Editing a minibinder against a YbaB/EbfC family protein

The target was a YbaB/EbfC DNA-binding family protein from Pseudonocardiaceae.

Target sequence: MTGPEDRRARLEARNAAMREQVDQLMGQLRKQTDQLRDAQAEAAAASAKVSSADGLVTATVDASGALTRLEFAPSAFARSTPEKLGRTATEVVRQASTQVGQRVADIMAPLHEGTPDLADLVEGAPSFRDLLNPNLKPTAPPEAAPPPAQTRPKRPVRDDADDEEPQSWLTGGDSR

Starting minibinder: DSAFERYKGIGYDELSLEEARRIYRNIRRDYRRAKRSPHFSLVDEWQFRFLLFLARFRIAMLQ

This is the structural model for those sequences.
Amino acid sequence: MTGPEDRRARLEARNAAMREQVDQLMGQLRKQTDQLRDAQAEAAAASAKVSSADGLVTATVDASGALTRLEFAPSAFARSTPEKLGRTATEVVRQASTQVGQRVADIMAPLHEGTPDLADLVEGAPSFRDLLNPNLKPTAPPEAAPPPAQTRPKRPVRDDADDEEPQSWLTGGDSR
Amino acid sequence: DSAFERYKGIGYDELSLEEARRIYRNIRRDYRRAKRSPHFSLVDEWQFRFLLFLARFRIAMLQ
């Protein structure tokens, strides 16, 4: 049996439960945001420095995969040929790119392991795991060139945002 | 982030249905504009998705 007083009591109880849930969710969000900021800052500062086996060529690559320094030993031109140094430099740069990619992956790995995904616990909640997925994990470097800028991690969000909107609340927005 | 600061202090448990719908529209508008920036980060994306969820959750609770 339900009356107006029962409905008001149920709404007030749901509001109180929501307040508690929002407080918990905002705490979790703050923690995850801080963790993500810290990891991104550390990843952006990452670099790799690799020397060839003979010590004649050393390359340094930054977090974006860009070559920032290429060094030749003082004896390199006496102990090698231009063609051989070119091949060695190419290989050392590829190795440095792989190492920095692995370093970034290591920095990001704890983000995947330390937090249950809220989307698994609350229907409709955003997924932190999906946010982190394919655009943050390092992959094997491209064979030839530095990777292009890959800064679009967020393809699913548009679908989620649009599905909830069109039907009910557009008609209700005009009373003002 | 300034968008998150604008919307984090809202008492979502206290919003009327019309207020929650207005907040949802405002967050969505700000999200669309922010995505155009080359500086839009994963932190920004996470915060907007979360804010949109809170507004939708309130709307669903009131219906």

All structures and effects described here came from computation, and none was measured by experiment.

Round 1. W46L was predicted to bind better than the start and became the working design. In the binder's third helix, Trp46 had lain against the target's Leu29, Pro126, Ser127, Phe128 and Leu131. The smaller leucine kept the hydrophobic contacts with Leu29, Phe128 and Leu131. As the binder resettled, its Val43 reached target Thr33 and its Leu54 reached Val22, although Lys8 came near the like-charged Arg30. Tryptophan's broad double ring may have kept the helix from seating well.

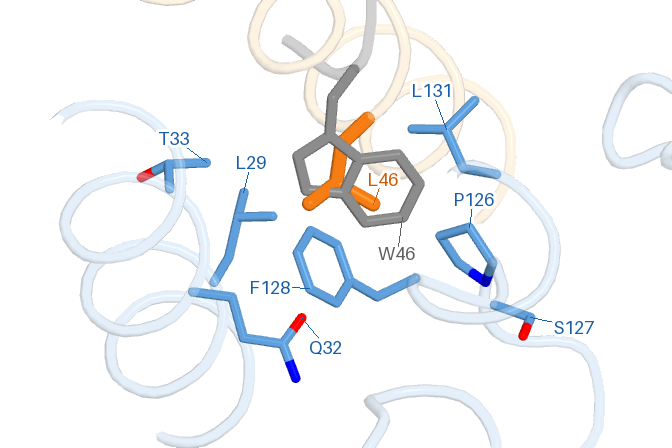
W46L is shown with the old side chain in gray, the new one in orange and target residues, including Leu29, Phe128 and Leu131, in blue. Only one of the repeated predictions is pictured each time, with dashes for its possible hydrogen bonds; only those that persist from model to model count as bonds in the text.

Round 2. F50M+L54M scored far below the working design. Both positions are on the third helix, where Phe50 had covered the target's Leu25, Met26, Leu29 and Leu118, and Leu54 had met Val22. The variant could not be placed reliably on the target. Methionine is hydrophobic too, so shape and rigidity may matter on this patch, but the edits were not tested separately.

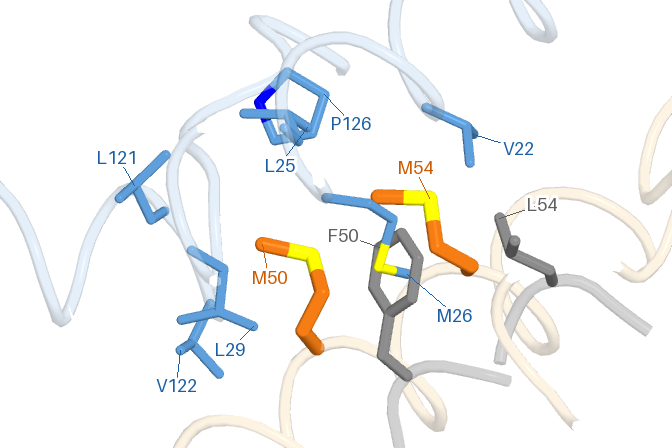
F50M+L54M is shown near target Val22, Leu25, Met26 and Leu29.

Round 3. D13E left the prediction about the same and was not kept. Asp13, in a binder loop, sat against the target's Asn15, Met18 and Arg19 and formed a salt bridge with the arginine. The longer glutamate preserved all of this and added a backbone hydrogen bond with Asn15, to no clear benefit.

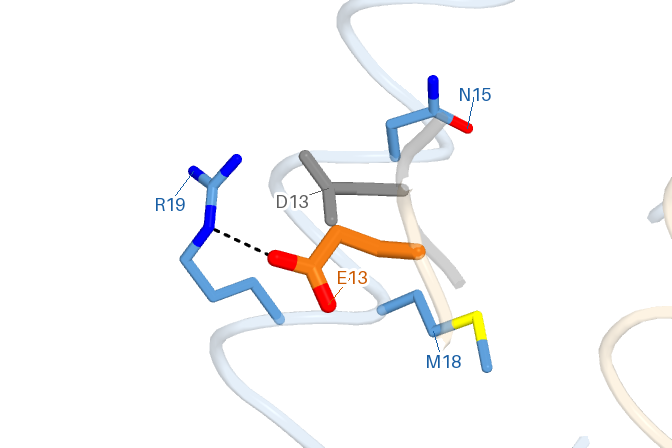
D13E is shown beside target Asn15, Met18 and Arg19.

Round 4. F4M+F50M had a strongly negative predicted effect. Phe4, in the binder's first helix, had touched target Leu29, which also belongs to the hydrophobic patch under Phe50. With both rings replaced by flexible chains, no dependable complex emerged. Sharing this result with round 2 made F50M the natural suspect, though it had a partner each time.

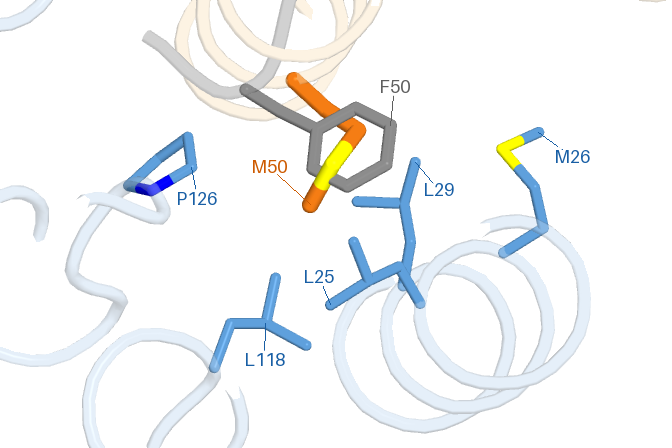
F50M is shown with target Leu25, Met26, Leu29 and Leu118.

Round 5. D13E+Q47E scored level with the working design, which was retained. Gln47, on the third helix, had only grazed the target's Leu29, Thr33 and Arg37, whereas glutamate formed a salt bridge with Arg37. Meanwhile, binder Glu13 stayed against Arg19 and hydrogen-bonded to Asn15 but lacked the old salt bridge. The gain and loss may have cancelled, or such charge pairs may be worth little here.

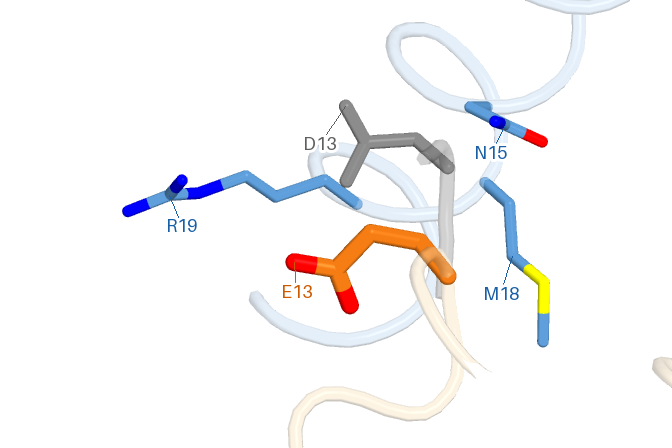
D13E is shown next to target Asn15, Met18 and Arg19.

Round 6. With D13E+R29L, predicted binding hardly moved, and neither edit was adopted. Binder Glu13 behaved as in round 3, salt bridge included. Position 29 in the binder's second helix had no lasting contact with the target as arginine or leucine, which probably explains why losing its charge mattered so little.

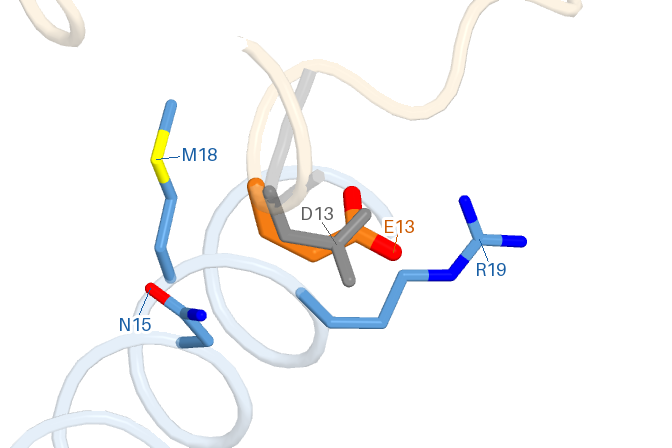
Target Asn15, Met18 and Arg19 are drawn around D13E.

Round 7. R36K+F53N was less likely to bind, by the model, and was dropped. Binder position 36, in the second helix, stayed off the target with either residue. On the third helix, Phe53 had lain along the target loop at Val122, Gly124, Ala125 and Pro126, while the small, polar asparagine reached only Val122 and Glu123. Losing the ring's broad nonpolar surface was the likelier cause.

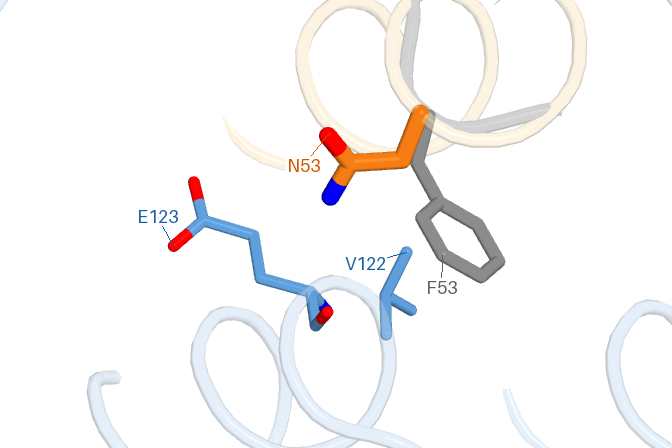
F53N is shown with target Val122 and Glu123, with the old binder laid onto the new pose.

Round 8. N26S+R32M made no appreciable difference to the prediction and was set aside. Both edits were in the binder's second helix. Position 26 made no consistent contact before or after, and Arg32 had only brushed the target's Asp162 and Asp163. Methionine gave up that weak approach to the acidic residues, apparently at little cost.

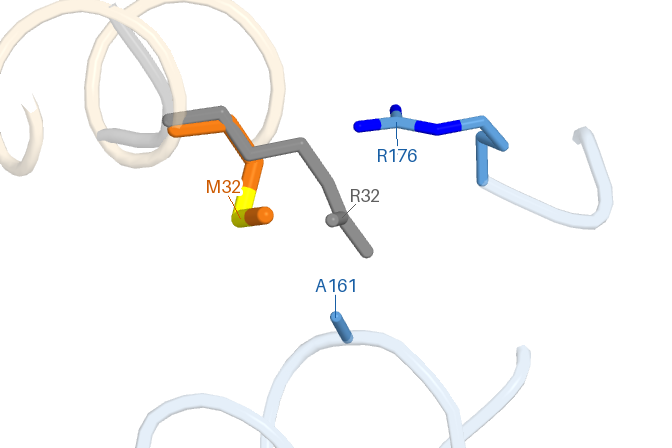
R32M is shown with target Ala161 and Arg176, with the old binder superimposed on the new pose.

Round 9. V43A+F57W scored above the working design and replaced it. Near one end of the third helix, Ala43 kept valine's contacts with target Thr33 and Arg37 but let go of Leu36. Toward the other end, Trp57 kept phenylalanine's contact with Met18 and extended to Gln21. In the adjusted complex, binder Gln47 settled against Thr33 and Met61 left Asn15. The larger ring plausibly covered more of the target helix, but this round could not divide the credit.

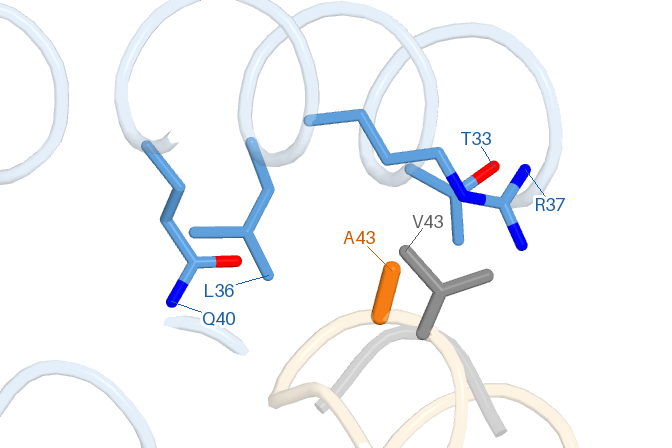
V43A is shown with target Thr33, Leu36, Arg37 and Gln40.

Round 10. For Y24N the predicted effect was roughly neutral, so the working design stood. Tyr24, in the binder's second helix, had rested on the target's Glu165 and Pro166, and asparagine lost those contacts. The salt bridge from binder Glu14 to target Arg19 also disappeared. Neither interaction seemed to be holding the complex together.

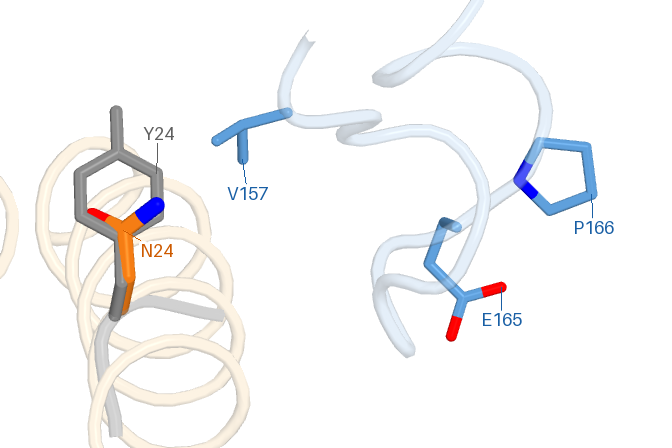
Y24N is shown near target Val157, Glu165 and Pro166.

Round 11. Q47I+W57F was predicted to bind much worse and was discarded. Binder Ile47 added target Leu29 to glutamine's contact with Thr33, while Phe57 kept Met18 but lost Gln21. The binder also moved, pulling Leu46 away from Pro126 and Leu131. Phenylalanine at 57 had been workable earlier, so the branched isoleucine may have contributed by disturbing how the helix sat.

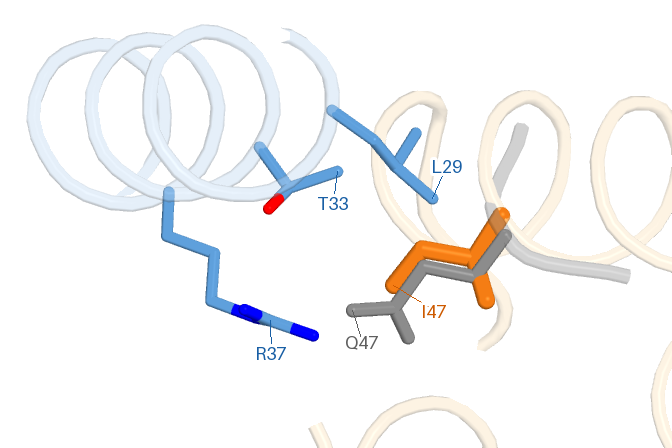
Q47I is shown with target Leu29, Thr33 and Arg37.

Round 12. D13E, alone on the updated working design, scored about even and was not taken up. Glutamate matched aspartate's contacts with target Asn15, Met18 and Arg19, including the salt bridge, while binder Met61 lost a backbone hydrogen bond with Arg14. The loop seemed to accept either length of acidic side chain.

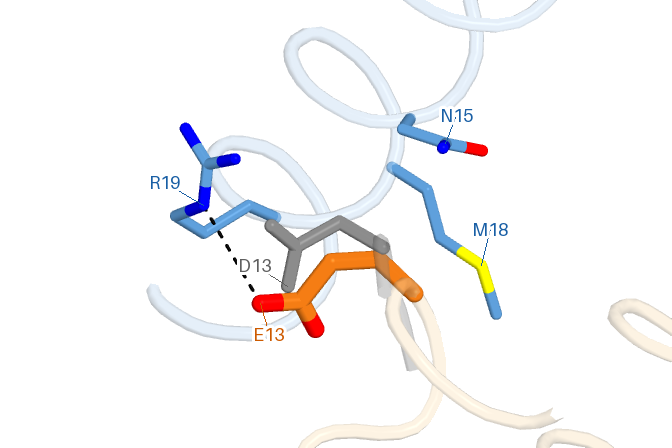
The D13E edit is drawn with target Asn15, Met18 and Arg19.

Round 13. By the model, F50H+F53Y was far less likely to bind. Of the target's hydrophobic patch, binder His50 retained only Leu29, and Tyr53 had no stable hold on the Val122 to Pro126 loop. Binder Lys8 also lost Met26, and Ala43 lost Thr33 and Arg37. Both replacements were aromatic but more polar, suggesting that a ring alone was not enough on these nonpolar surfaces. Both phenylalanines stayed.

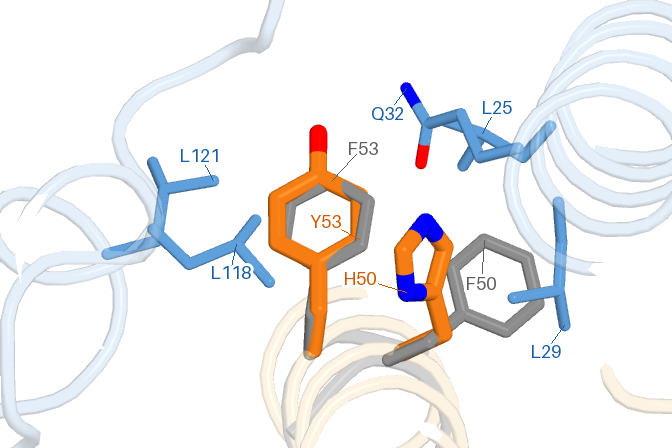
F50H+F53Y is shown with target Leu25, Leu29 and Leu118, with the old binder laid onto the new pose.

Round 14. A43V+A60K gave an essentially unchanged prediction and was not carried forward. Binder Val43 regained target Leu36, while Gln47 slipped off Thr33. Late in the third helix, Ala60 had only skimmed target Leu170, and lysine found no regular partner. That valine could return without a clear penalty pointed to Trp57 as the main gain in round 9, although A60K kept this from being a clean test.

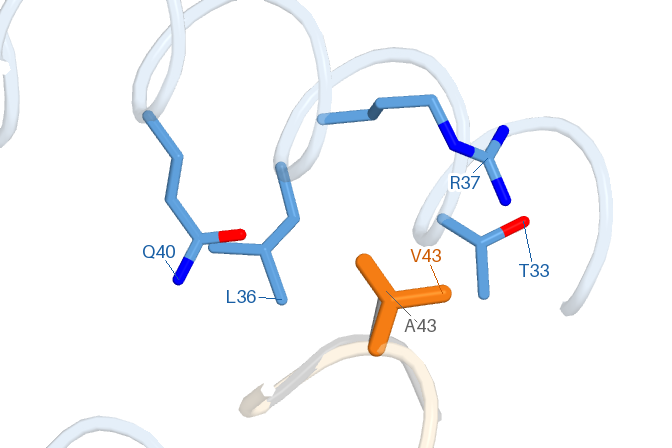
A43V is shown beside target Thr33, Leu36, Arg37 and Gln40.

Round 15. R21Y+R28K scored on a par with the working design and was left out. Position 21 stayed clear of the target either way, and lysine at 28 lost the contact arginine had made with target Asp162. Once more, the binder's second helix appeared to contribute little to the interface.

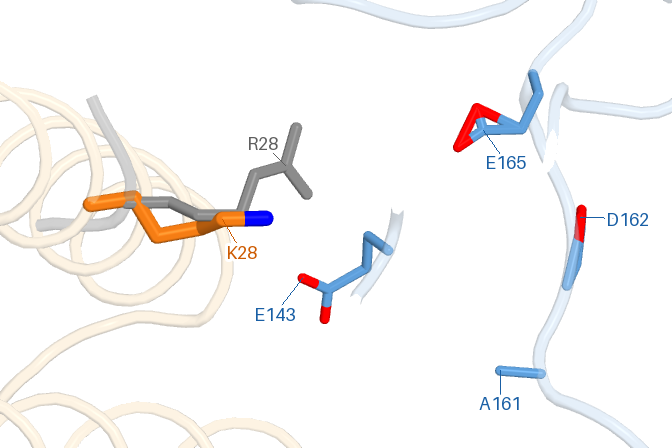
R28K is shown with target Ala161, Asp162 and Glu165.

Round 16. The predicted effect of R32Q+F53W was strongly negative. Binder Arg32 had no persistent target contact to lose, whereas Phe53 had lined the Val122 to Pro126 loop. The variant yielded no trustworthy arrangement, so its contacts could not be read. Together with the asparagine and tyrosine variants, this suggested that the loop suits phenylalanine's particular size and lack of polar groups.

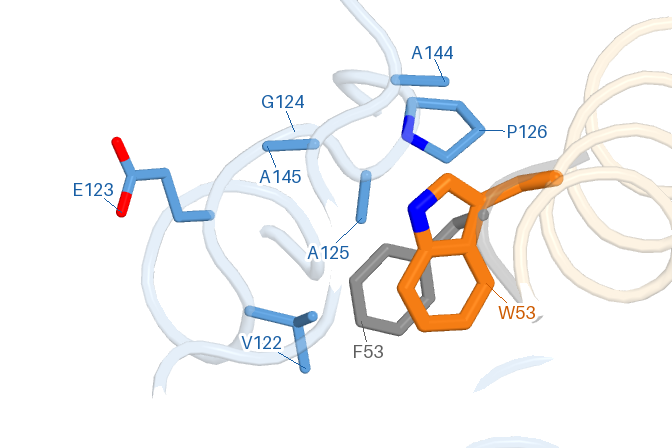
F53W is shown by the target loop from Val122 to Pro126.

Round 17. Y12L+A43K fell far below the working design. Tyr12, in a binder loop, had only lightly met target Met18, and Ala43 had sat against Thr33 and Arg37. The model found no convincing placement for the variant. A long, positive lysine could crowd that site and repel Arg37, or removing Tyr12 could have unsettled the binder's own structure.

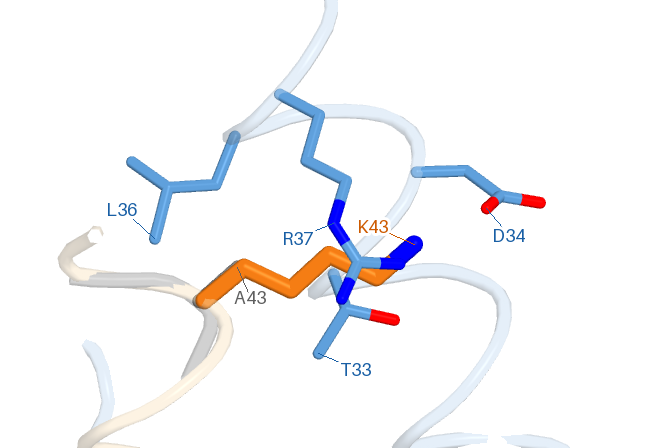
A43K is shown with target Thr33, Leu36 and Arg37, with the variant laid onto the earlier design's pose.

Round 18. E14K+L46Y was predicted to bind better and became the working design. In the binder loop, Lys14 lost glutamate's salt bridge with target Arg19 and made no replacement contact. Tyr46 kept leucine's contacts with Leu29, Pro126, Phe128 and Leu131, added Gln32, Thr33 and Leu118, and hydrogen-bonded to Gln32. Binder Phe50 also reached Pro126. Tyrosine was the likelier source of the gain, though it was not isolated: slimmer than tryptophan and longer than leucine, it could fill the site while offering its hydroxyl to a polar neighbor.

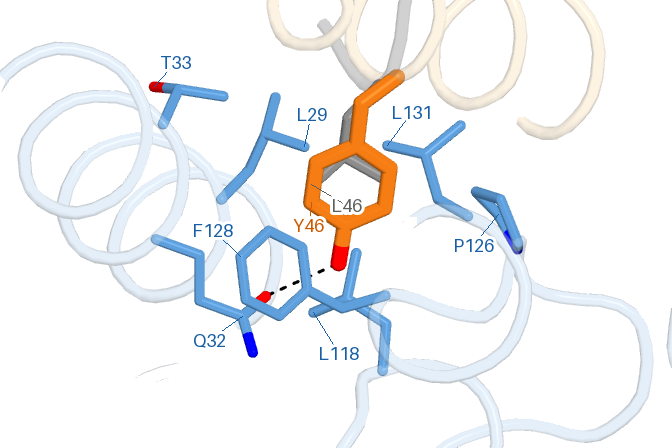
L46Y is shown among target Leu29, Gln32, Thr33, Leu118, Pro126, Phe128 and Leu131.

Round 19. Y12A+L42Y scored far below the working design and was rejected. On the third helix, Leu42 had nestled against target Leu36 and Leu131, but the bulkier tyrosine made only glancing contact with them and Gln40. Binder Ala12 grazed Arg19 instead of Met18. As the binder moved, Asp13 lost Asn15 and Met18, and Lys8 lost Met26. New contacts from Phe4, Phe50 and Leu51 evidently did not compensate. Poor fit at 42 or the loss of Tyr12 could each have been responsible.

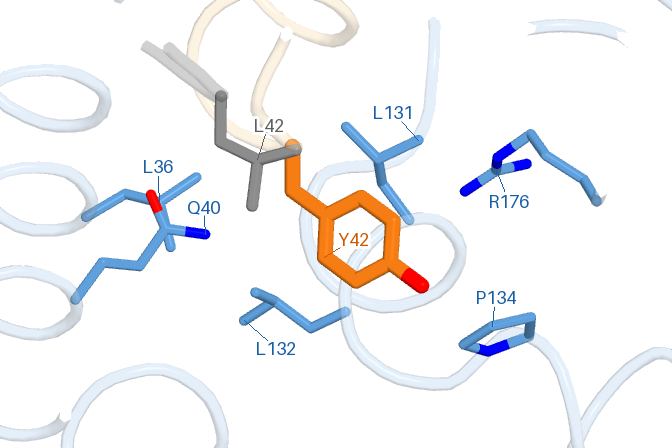
L42Y is shown with target Leu36, Gln40 and Leu131.

The best design overall came from round 18 and differed from the start by E14K+V43A+W46Y+F57W. It was predicted to bind far better than the start, with a confidently modelled interface.

Final minibinder: DSAFERYKGIGYDKLSLEEARRIYRNIRRDYRRAKRSPHFSLADEYQFRFLLFLARWRIAMLQ

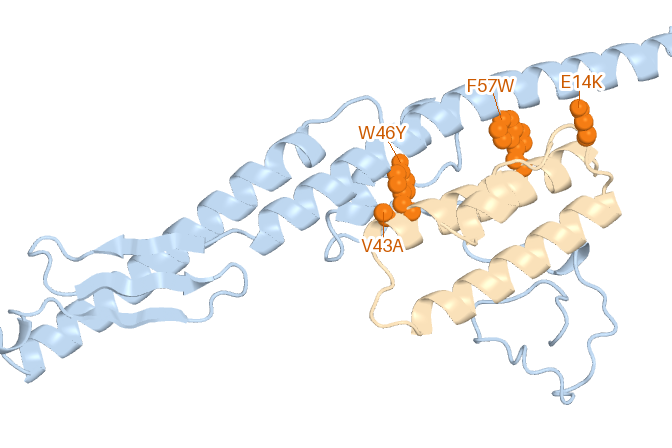
The whole final complex is shown with the target in pale blue, the binder in pale orange and the side chains that differ from the start as orange spheres.

Against this target, the predictions favor a binder whose third helix lays well-fitted hydrophobic side chains along the target helix from Met18 to Leu36 and the neighboring stretch from Leu118 to Leu131. At the center, they favor tyrosine at binder position 46, combining nonpolar contact with a hydrogen bond to target Gln32, and phenylalanine at both 50 and 53, over the Leu25, Met26 and Leu29 patch and the Val122 to Pro126 loop respectively. Around these sit leucine at 42 and 54, a small alanine or valine at 43, and tryptophan at 57 against target Met18 and Gln21. Binder Phe4 adds nonpolar contact, and either acidic residue at 13 can pair with target Arg19.

The predictions disfavor flexible or more polar replacements for Phe50, and smaller, larger or more polar ones for Phe53. They also argue for caution with tyrosine at 42, lysine at 43, isoleucine at 47 and the removal of Tyr12, though all of these warnings come from paired edits. Changes to the second helix and to peripheral salt bridges showed no clear benefit, so the modelled interface appears to depend chiefly on the shape of its hydrophobic core.